Designing an antibody Fv against a DUF982 protein

The target was a DUF982 domain-containing protein from Phyllobacterium zundukense. Its site combined helices bearing hydrophobic and charged side chains with neighbouring loops.

Target sequence: MRNRPFPYVTIMTERVGRMHNVSSVEEAAEWLVMYWPRKHGEKLEAARRACLDCLEGTVTCTAARDAFIDAAKEADIYIRQQKV

Starting Fv: VH: EVQLLESGGGVVQPGGSLRLSCAASGFTFSDKLMNWVRQAPGRGLEWVSAILEIFRLIYYADSVKGRFTISRDNSKNTLYLQMNSLRAEDTAVYYCAKAEEDEDSDYVGPLIDYWGQGTLVTVSS VL: DIVMTQSPLSLPVTPGEPASISCRSSQSLLNWEGDSLLDWYLQKPGQSPQLLIYLASNRFSGVPDRFSGSGSGTDFTLKISRVEAEDVGVYYCMQRLRLPWTFGQGTRLEIK

Predicted complex (target, then binder):
């Protein structure tokens, strides 16, 4: 199994005061599919597509990470991202 | 129509192996969370394993980790469960179950909506 | 793991009478949107489970309106307004807030 890491993105969870660092395309996909706060959103759909494309090797991990950040902001769960 | 048909069950001795199959039709197989759920005779339901292959998401119950391997073959629309190091407590009917996003929630998350008919695995000396 | 506890475990019912089944979770099943990620399944004798109720209160396609679900957070109820002979079987609640997905022990509904 091949992991596609990226610099972490910190998001809120549904538990008050709890945060989670997402640091790979696989982990981002998990959140977007299994645990996302809202079913719909333009950025949610774009992030799912970007993660799929990255897993298939047609976009970069950076592109998937950027799409994930946009989706987290759309859902009002974005906290911060790892400074590089 | 959604159809799920399990096969590959049988009688095996402790420590043995079996591979279960679930033939799927009537839906797009590769983008659904596919599940194995088991039920020991006269007992309740226990979730065993799940796979959503296009996102490379694979999950196992603690009771089967390291012994069972879930996989699929999208060209055949078939879900598999390779069961190794079988124990008496693994005796159960094994169900294949399809899960998909529900239509009525704003929350993202798969809902098991269809089950197969099950295949019996018996682990006995 | 989220533990799901059902009561009663056995429920004899006279046809035409109501039935009520309780399910309690060891932690809240609410998501951000206020949905309770609790589903109900029926396993009729000799059959595989079938979905009845999802998100605590929504009837799945083809489920008669005599079935209703209620509750939120940690305490949930499945009601059958008038039990029919075809309703016999084992009823399970299941949480899908977090993997591993977990089921209650089941409630066996029988005609007495």
């Amino acid at each position: 199994m091949r992991n596609r890491p990226f610099p972490y993105v910190t998001i809120m969870t549904e538990r008050v005061g709890r945060m989670h660092n997402v640091s790979s395309v696989e982990e981002a996909a998990e959140w977007l599919v299994m645990y996302w706060p809202r079913k719909h959103g333009e950025k949610l759909e774009a992030a799912r597509r970007a993660c799929l494309d990255c897993l298939e090797g047609t976009v970069t991990c950076t592109a998937a990470r950027d799409a994930f950040i946009d989706a987290a902001k759309e859902a009002d769960i974005y906290i911060r991202q790892q400074k590089v | 129509e959604v159809q799920l048909l399990e096969s590959g069950g049988g009688v095996v001795q402790p420590g043995g192996s079996l591979r279960l199959s679930c033939a799927a039709s009537g839906f797009t197989f590769s983008d659904k969370l596919m599940n194995w759920v088991r039920q020991a005779p006269g007992r309740g339901l226990e979730w065993v394993s799940a796979i959503l292959e296009i996102f490379r998401l694979i999950y196992y119950a603690d009771s089967v980790k390291g012994r069972f391997t879930i996989s699929r073959d999208n060209s055949k629309n078939t879900l598999y469960l390779q069961m190794n190091s079988l124990r008496a407590e693994d005796t159960a009917v094994y169900y294949c179950a399809k899960a998909e996003e529900d239509e009525d929630s704003d929350y993202v998350g798969p809902l098991i909506d269809y089950w197969g008919q099950g295949t019996l695995v018996t682990v006995s000396s | 793991d989220i533990v799901m506890t059902q009561s009663p475990l056995s429920l004899p019912v006279t046809p035409g009478e109501p039935a009520s089944i309780s399910c309690r979770s060891s932690q809240s099943l609410l998501n951000w949107e206020g949905d309770s990620l609790l589903d109900w399944y029926l396993q009729k004798p000799g059959q595989s489970p079938q979905l009845l109720i999802y998100l605590a209160s929504n009837r799945f396609s083809g489920v008669p309106d005599r079935f209703s679900g209620s509750g939120s957070g940690t305490d949930f109820t499945l009601k059958i307004s008038r039990v029919e002979a075809e309703d016999v079987g084992v009823y399970y609640c299941m949480q899908r807030l977090r993997l591993p997905w977990t089921f209650g022990q089941g409630t066996r509904l029988e005609i007495k």

Binder residues are marked heavy or light, and all others belong to the target. Numbering is sequential along each chain and follows no antibody scheme. Initially, heavy CDR2 lay against the helical residues Ala29, Glu30, Val33 and Leu52, light CDR1 met the loops around Thr13 and Pro37, and both chains touched Met34. All structures and outcomes here were computed, with no measured affinity behind them. Each step modified the best design so far, called the reference.

1. Heavy Leu57→Gly + light Trp32→Asp replaced a leucine resting on Glu30 and a tryptophan touching Thr13, Glu14, Trp36, Pro37 and Ile77. The predicted effect was strongly negative. The Fv could not be placed reliably, perhaps because both substitutions removed nonpolar surface.

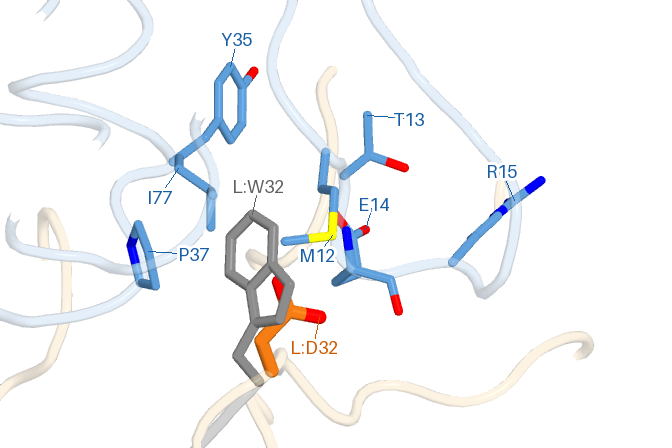
Light Trp32→Asp, overlaid on the reference pose near Thr13, Glu14, Pro37 and Ile77, with the old side chain gray, the new one orange and target residues blue. The close-ups each come from a single predicted structure, whose polar contacts are dashed; the text counts only contacts that most of the models share.

2. Heavy Leu57→Tyr + light Trp32→Ile altered the same contacts, at Glu30 and around Thr13 and Pro37. The pair came out far behind in the prediction. No dependable pose emerged, so neither substitution could be blamed individually.

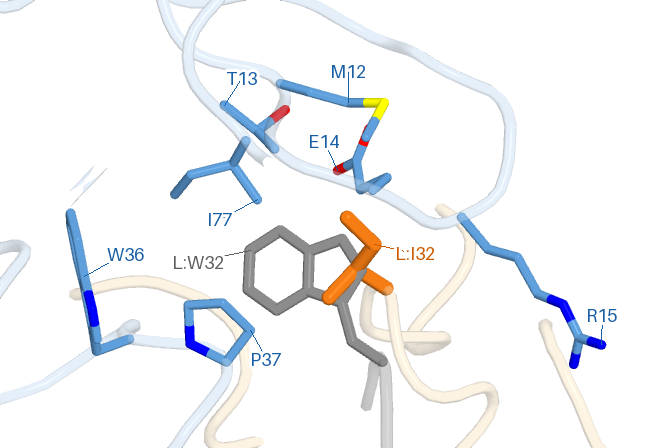
Light Trp32→Ile beside Thr13, Glu14, Trp36, Pro37 and Ile77.

3. Light Leu99→Phe enlarged a side chain lying against Met34. The prediction was essentially unchanged, and the reference stayed. Phenylalanine still touched Met34, suggesting that either hydrophobic residue could serve.

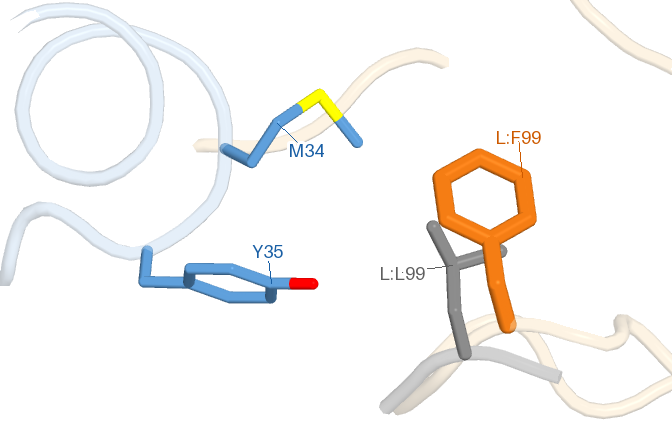
Light Leu99→Phe beside Met34 and Tyr35.

4. Heavy Phe55→Trp + heavy Arg56→Lys changed a ring contacting Ala29, Val33 and Leu52, and an arginine hydrogen-bonded to the Leu55 backbone. The predicted effect was negative. Tryptophan traded Ala29 for Arg48, while lysine made no lasting contact; either the altered fit or the missing bond could have been responsible.

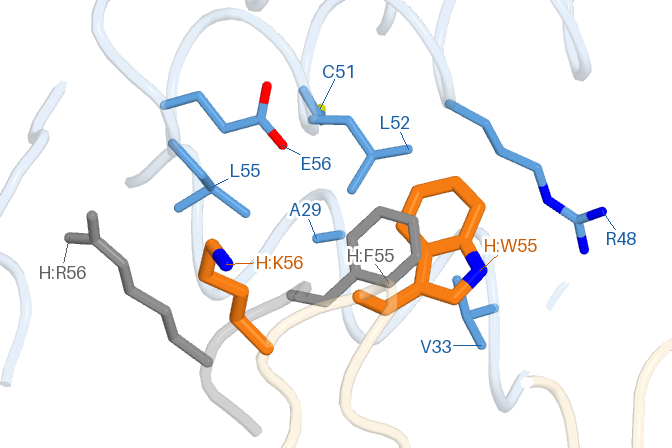
Heavy Phe55→Trp + heavy Arg56→Lys near Ala29, Val33, Arg48, Leu52 and Leu55.

5. Heavy Tyr107→Asp replaced a ring that only grazed Lys39. This variant fell behind in the prediction. Its backbone gained a hydrogen bond to Lys39 while heavy Leu52 lost its packing against Val33, changes that did not clearly explain the result.

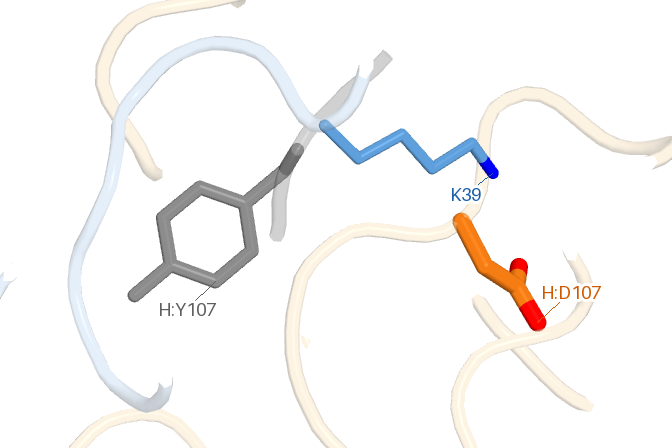
Heavy Tyr107→Asp beside Lys39, with the old binder overlaid on the new pose.

6. Heavy Phe55→Tyr + light Leu99→Met modified the ring on Ala29, Val33 and Leu52 and the leucine on Met34. The predicted effect was positive, and the pair became the reference. Tyrosine kept the ring's contacts, while methionine only brushed Met34 and Tyr35. The added hydroxyl may have suited the patch's polar edge, but its contribution was not isolated.

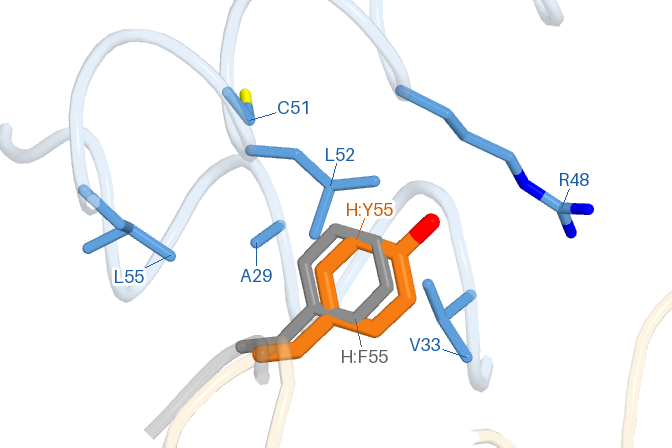
Heavy Phe55→Tyr among Ala29, Val33, Arg48 and Leu52.

7. Heavy Pro110→Gln + light Glu33→Ser exchanged a proline against Met34 and a glutamate salt-bridged to Arg38. The design came out ahead in the prediction, and both substitutions were kept. Glutamine retained Met34, serine had no steady partner, and heavy Val108 gained Met34 packing and a backbone hydrogen bond with Trp36. A better-seated heavy CDR3 may have outweighed the lost salt bridge.

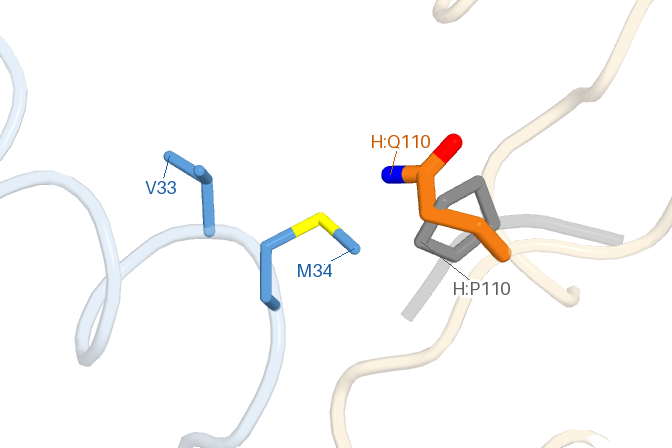
Heavy Pro110→Gln beside Val33 and Met34.

8. Heavy Asp106→Glu lengthened a residue whose backbone hydrogen-bonded to that of Lys39. The predicted effect was neutral, leaving the reference in place. The bond persisted, as was plausible for a contact involving no side chain.

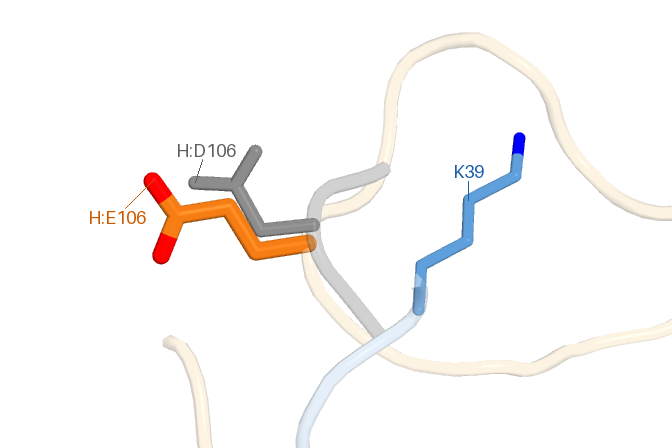
Heavy Asp106→Glu beside Lys39.

9. Heavy Leu52→Glu + heavy Gln110→Asn changed residues that skimmed Val33 and lay against Met34, respectively. The prediction put this variant far behind. Glutamate pressed against Val33, asparagine scarcely reached Met34, heavy Tyr55 left Ala29 and Leu52, and heavy Glu101 lost its salt bridge to Arg48. A charge on nonpolar surface, a shorter reach, or both may have unsettled the interface.

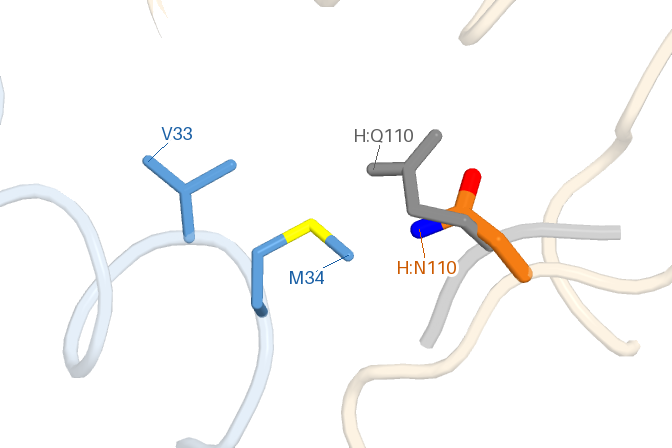
Heavy Gln110→Asn beside Val33 and Met34.

10. Heavy Val108→Thr + light Trp32→Phe replaced a valine on Val33, Met34 and Trp36 and a tryptophan on Met12, Thr13, Glu14, Pro37 and Ile77. The pair finished level in the prediction and was not kept. Threonine added a hydrogen bond to the Trp36 backbone but left Val33 and Met34, and phenylalanine lost Ile77. Gains and losses may have cancelled.

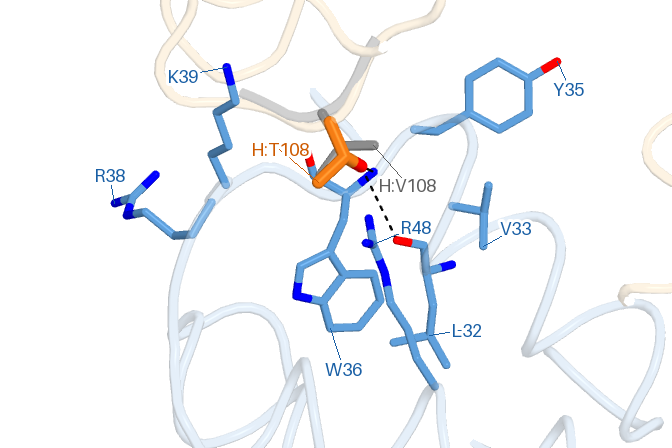
Heavy Val108→Thr near Val33, Trp36, Arg38 and Lys39.

11. Heavy Tyr55→Phe + heavy Leu111→Ile altered the ring on Ala29, Val33 and Leu52 and a leucine without stable target contacts. A negative effect was predicted. The contacts stayed the same and offered no explanation; the missing hydroxyl or a change in loop shape might have mattered.

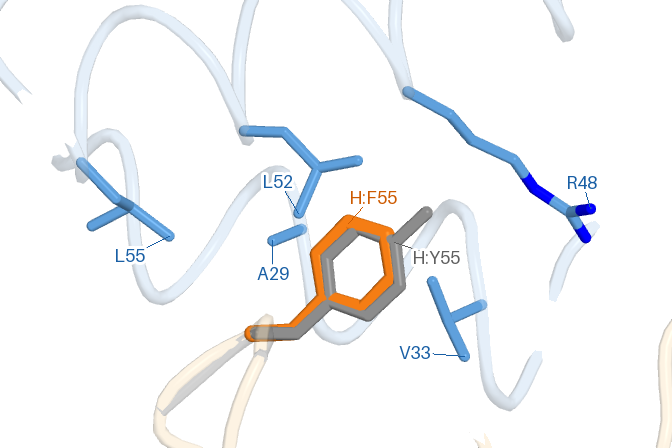
Heavy Tyr55→Phe among Ala29, Val33, Arg48 and Leu52.

12. Heavy Tyr59→Asn + heavy Asp106→Ser changed a tyrosine that packed against and hydrogen-bonded to Glu30, and the backbone partner of Lys39. The variant came out behind in the prediction. Serine preserved the backbone bond, but asparagine hardly reached Glu30, and the heavy Glu101 salt bridge to Arg48 disappeared. Those losses were plausible causes.

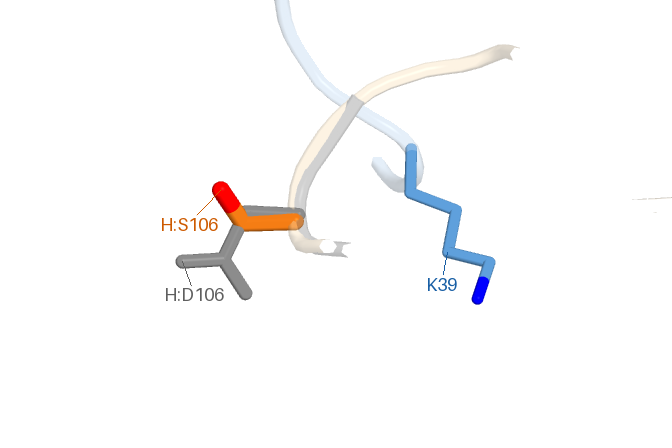
Heavy Asp106→Ser beside Lys39.

13. Light Trp32→Ile, alone this time, replaced the ring on Met12, Thr13, Glu14, Pro37 and Ile77. Its predicted effect was positive, making it the reference. Isoleucine kept all these partners, while heavy Leu33 gained Met34 and heavy Leu57 gained Val33 and Met34, although backbone bonds to Lys39 were lost. The smaller residue may have let the Fv settle against the helix. In hindsight, heavy Leu57→Tyr was the likelier problem in step 2, though the background differed.

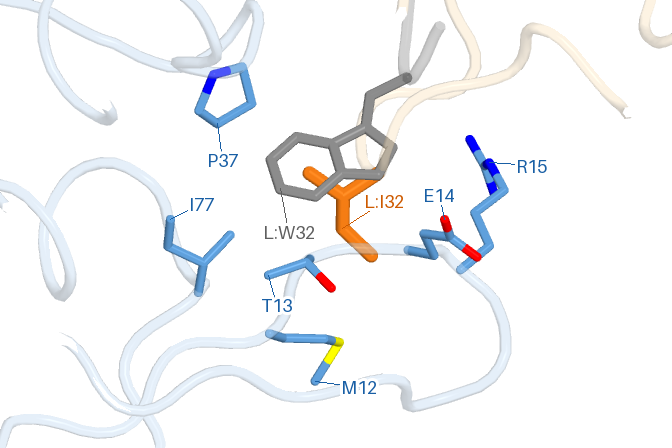
Light Trp32→Ile beside Met12, Thr13, Glu14, Pro37 and Ile77.

14. Heavy Tyr55→Asp + light Arg98→Gln replaced the ring now touching Ala29, Val33, Arg48 and Leu52 and an arginine salt-bridged to Glu14. The predicted effect was large and negative. No trustworthy pose remained. Putting a carboxylate on a largely nonpolar patch and removing a charge pair could each have contributed.

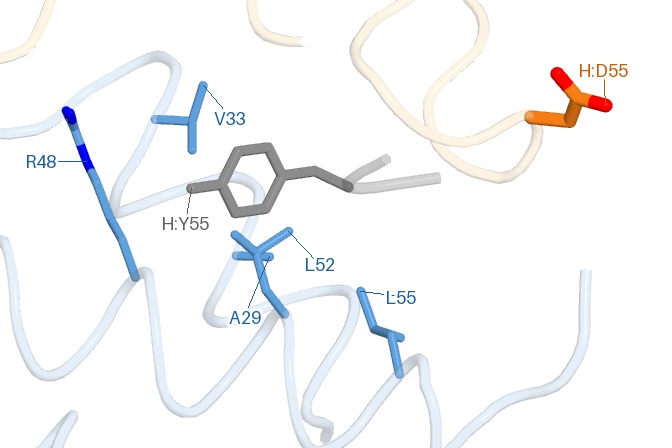
Heavy Tyr55→Asp, overlaid on the reference pose near Ala29, Val33, Arg48 and Leu52.

15. Heavy Tyr59→Met exchanged a side chain that hydrogen-bonded to Glu30 and lay against both Glu30 and Met34. Methionine came out behind in the prediction. It retained only Met34, suggesting that the Glu30 interaction was valuable.

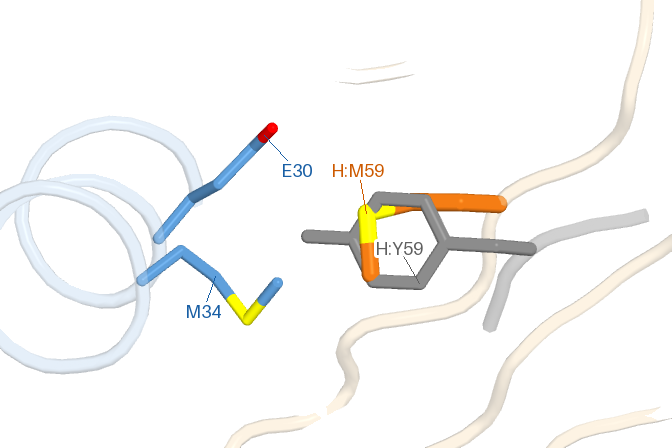
Heavy Tyr59→Met beside Glu30 and Met34.

16. Heavy Tyr55→Phe + heavy Tyr59→Phe removed the hydroxyls from the ring on the Val33 and Leu52 patch and the ring bonded to Glu30. The predicted effect was negative. Both rings kept their packing, but the Glu30 hydrogen bond vanished. That loss was a likely contributor, consistent with steps 12 and 15, although either hydroxyl could have mattered.

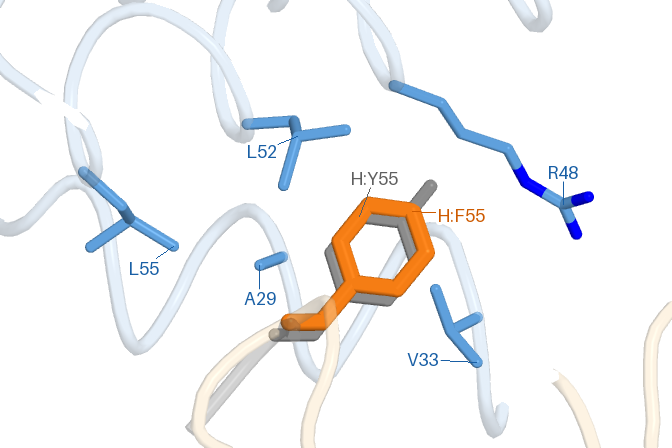
Heavy Tyr55→Phe near Ala29, Val33, Arg48, Leu52 and Leu55.

17. Heavy Tyr55→Val put a short, branched side chain in place of the ring on Ala29, Val33, Arg48 and Leu52. It came out far behind in the prediction. Valine touched the nonpolar residues but missed Arg48, suggesting that this position needed a ring's reach and breadth as well as hydrophobicity.

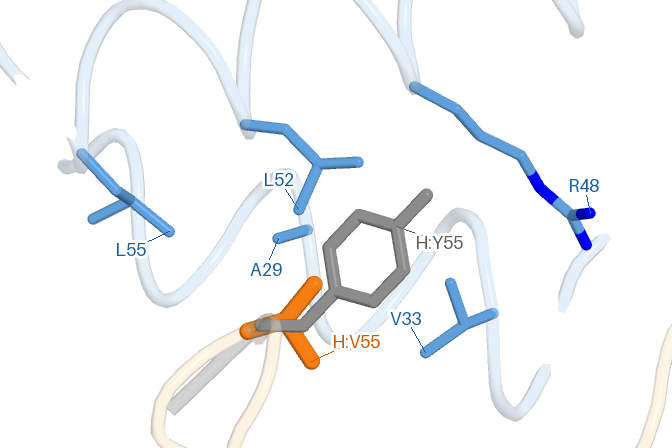
Heavy Tyr55→Val among Ala29, Val33, Arg48 and Leu52.

The best design was the reference from step 13, far ahead of the start in the prediction. It carried heavy Phe55→Tyr + heavy Pro110→Gln + light Trp32→Ile + light Glu33→Ser + light Leu99→Met.

Final Fv: VH: EVQLLESGGGVVQPGGSLRLSCAASGFTFSDKLMNWVRQAPGRGLEWVSAILEIYRLIYYADSVKGRFTISRDNSKNTLYLQMNSLRAEDTAVYYCAKAEEDEDSDYVGQLIDYWGQGTLVTVSS VL: DIVMTQSPLSLPVTPGEPASISCRSSQSLLNISGDSLLDWYLQKPGQSPQLLIYLASNRFSGVPDRFSGSGSGTDFTLKISRVEAEDVGVYYCMQRLRMPWTFGQGTRLEIK

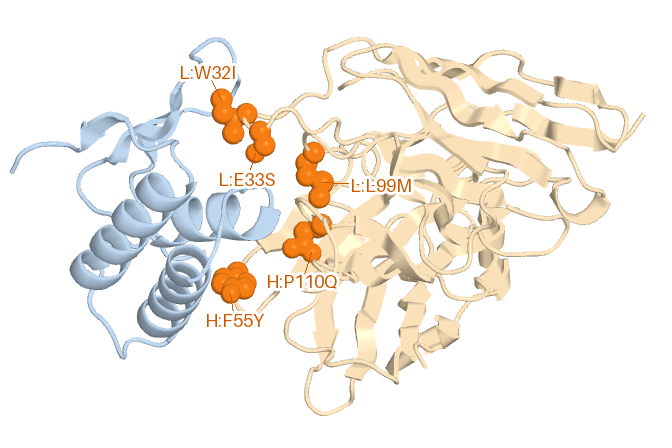
The final complex, with the target pale blue, the binder pale orange and side chains differing from the start as orange spheres.

For this target, the predictions favored hydrophobic coverage of Val33, Met34 and Leu52, bordered by specific polar contacts. They preferred an aromatic ring, probably tyrosine, at heavy 55, a tyrosine hydrogen-bonded to Glu30 at heavy 59, and a compact hydrophobic isoleucine at light 32. The best model also kept heavy Leu57 on the helix, heavy Arg56 bonded to the Leu55 backbone, and salt bridges from heavy Glu101 to Arg48 and light Arg98 to Glu14, though none was tested alone. Heavy Gln110, light Ser33 and light Met99 were favored only as members of pairs, while heavy 106 and light 99 tolerated conservative change. The predictions argued against shrinking heavy 55, giving up the Glu30 bond or placing aspartate at heavy 107 and, less certainly, against putting acidic side chains on the nonpolar patches or glycine or tyrosine at heavy 57.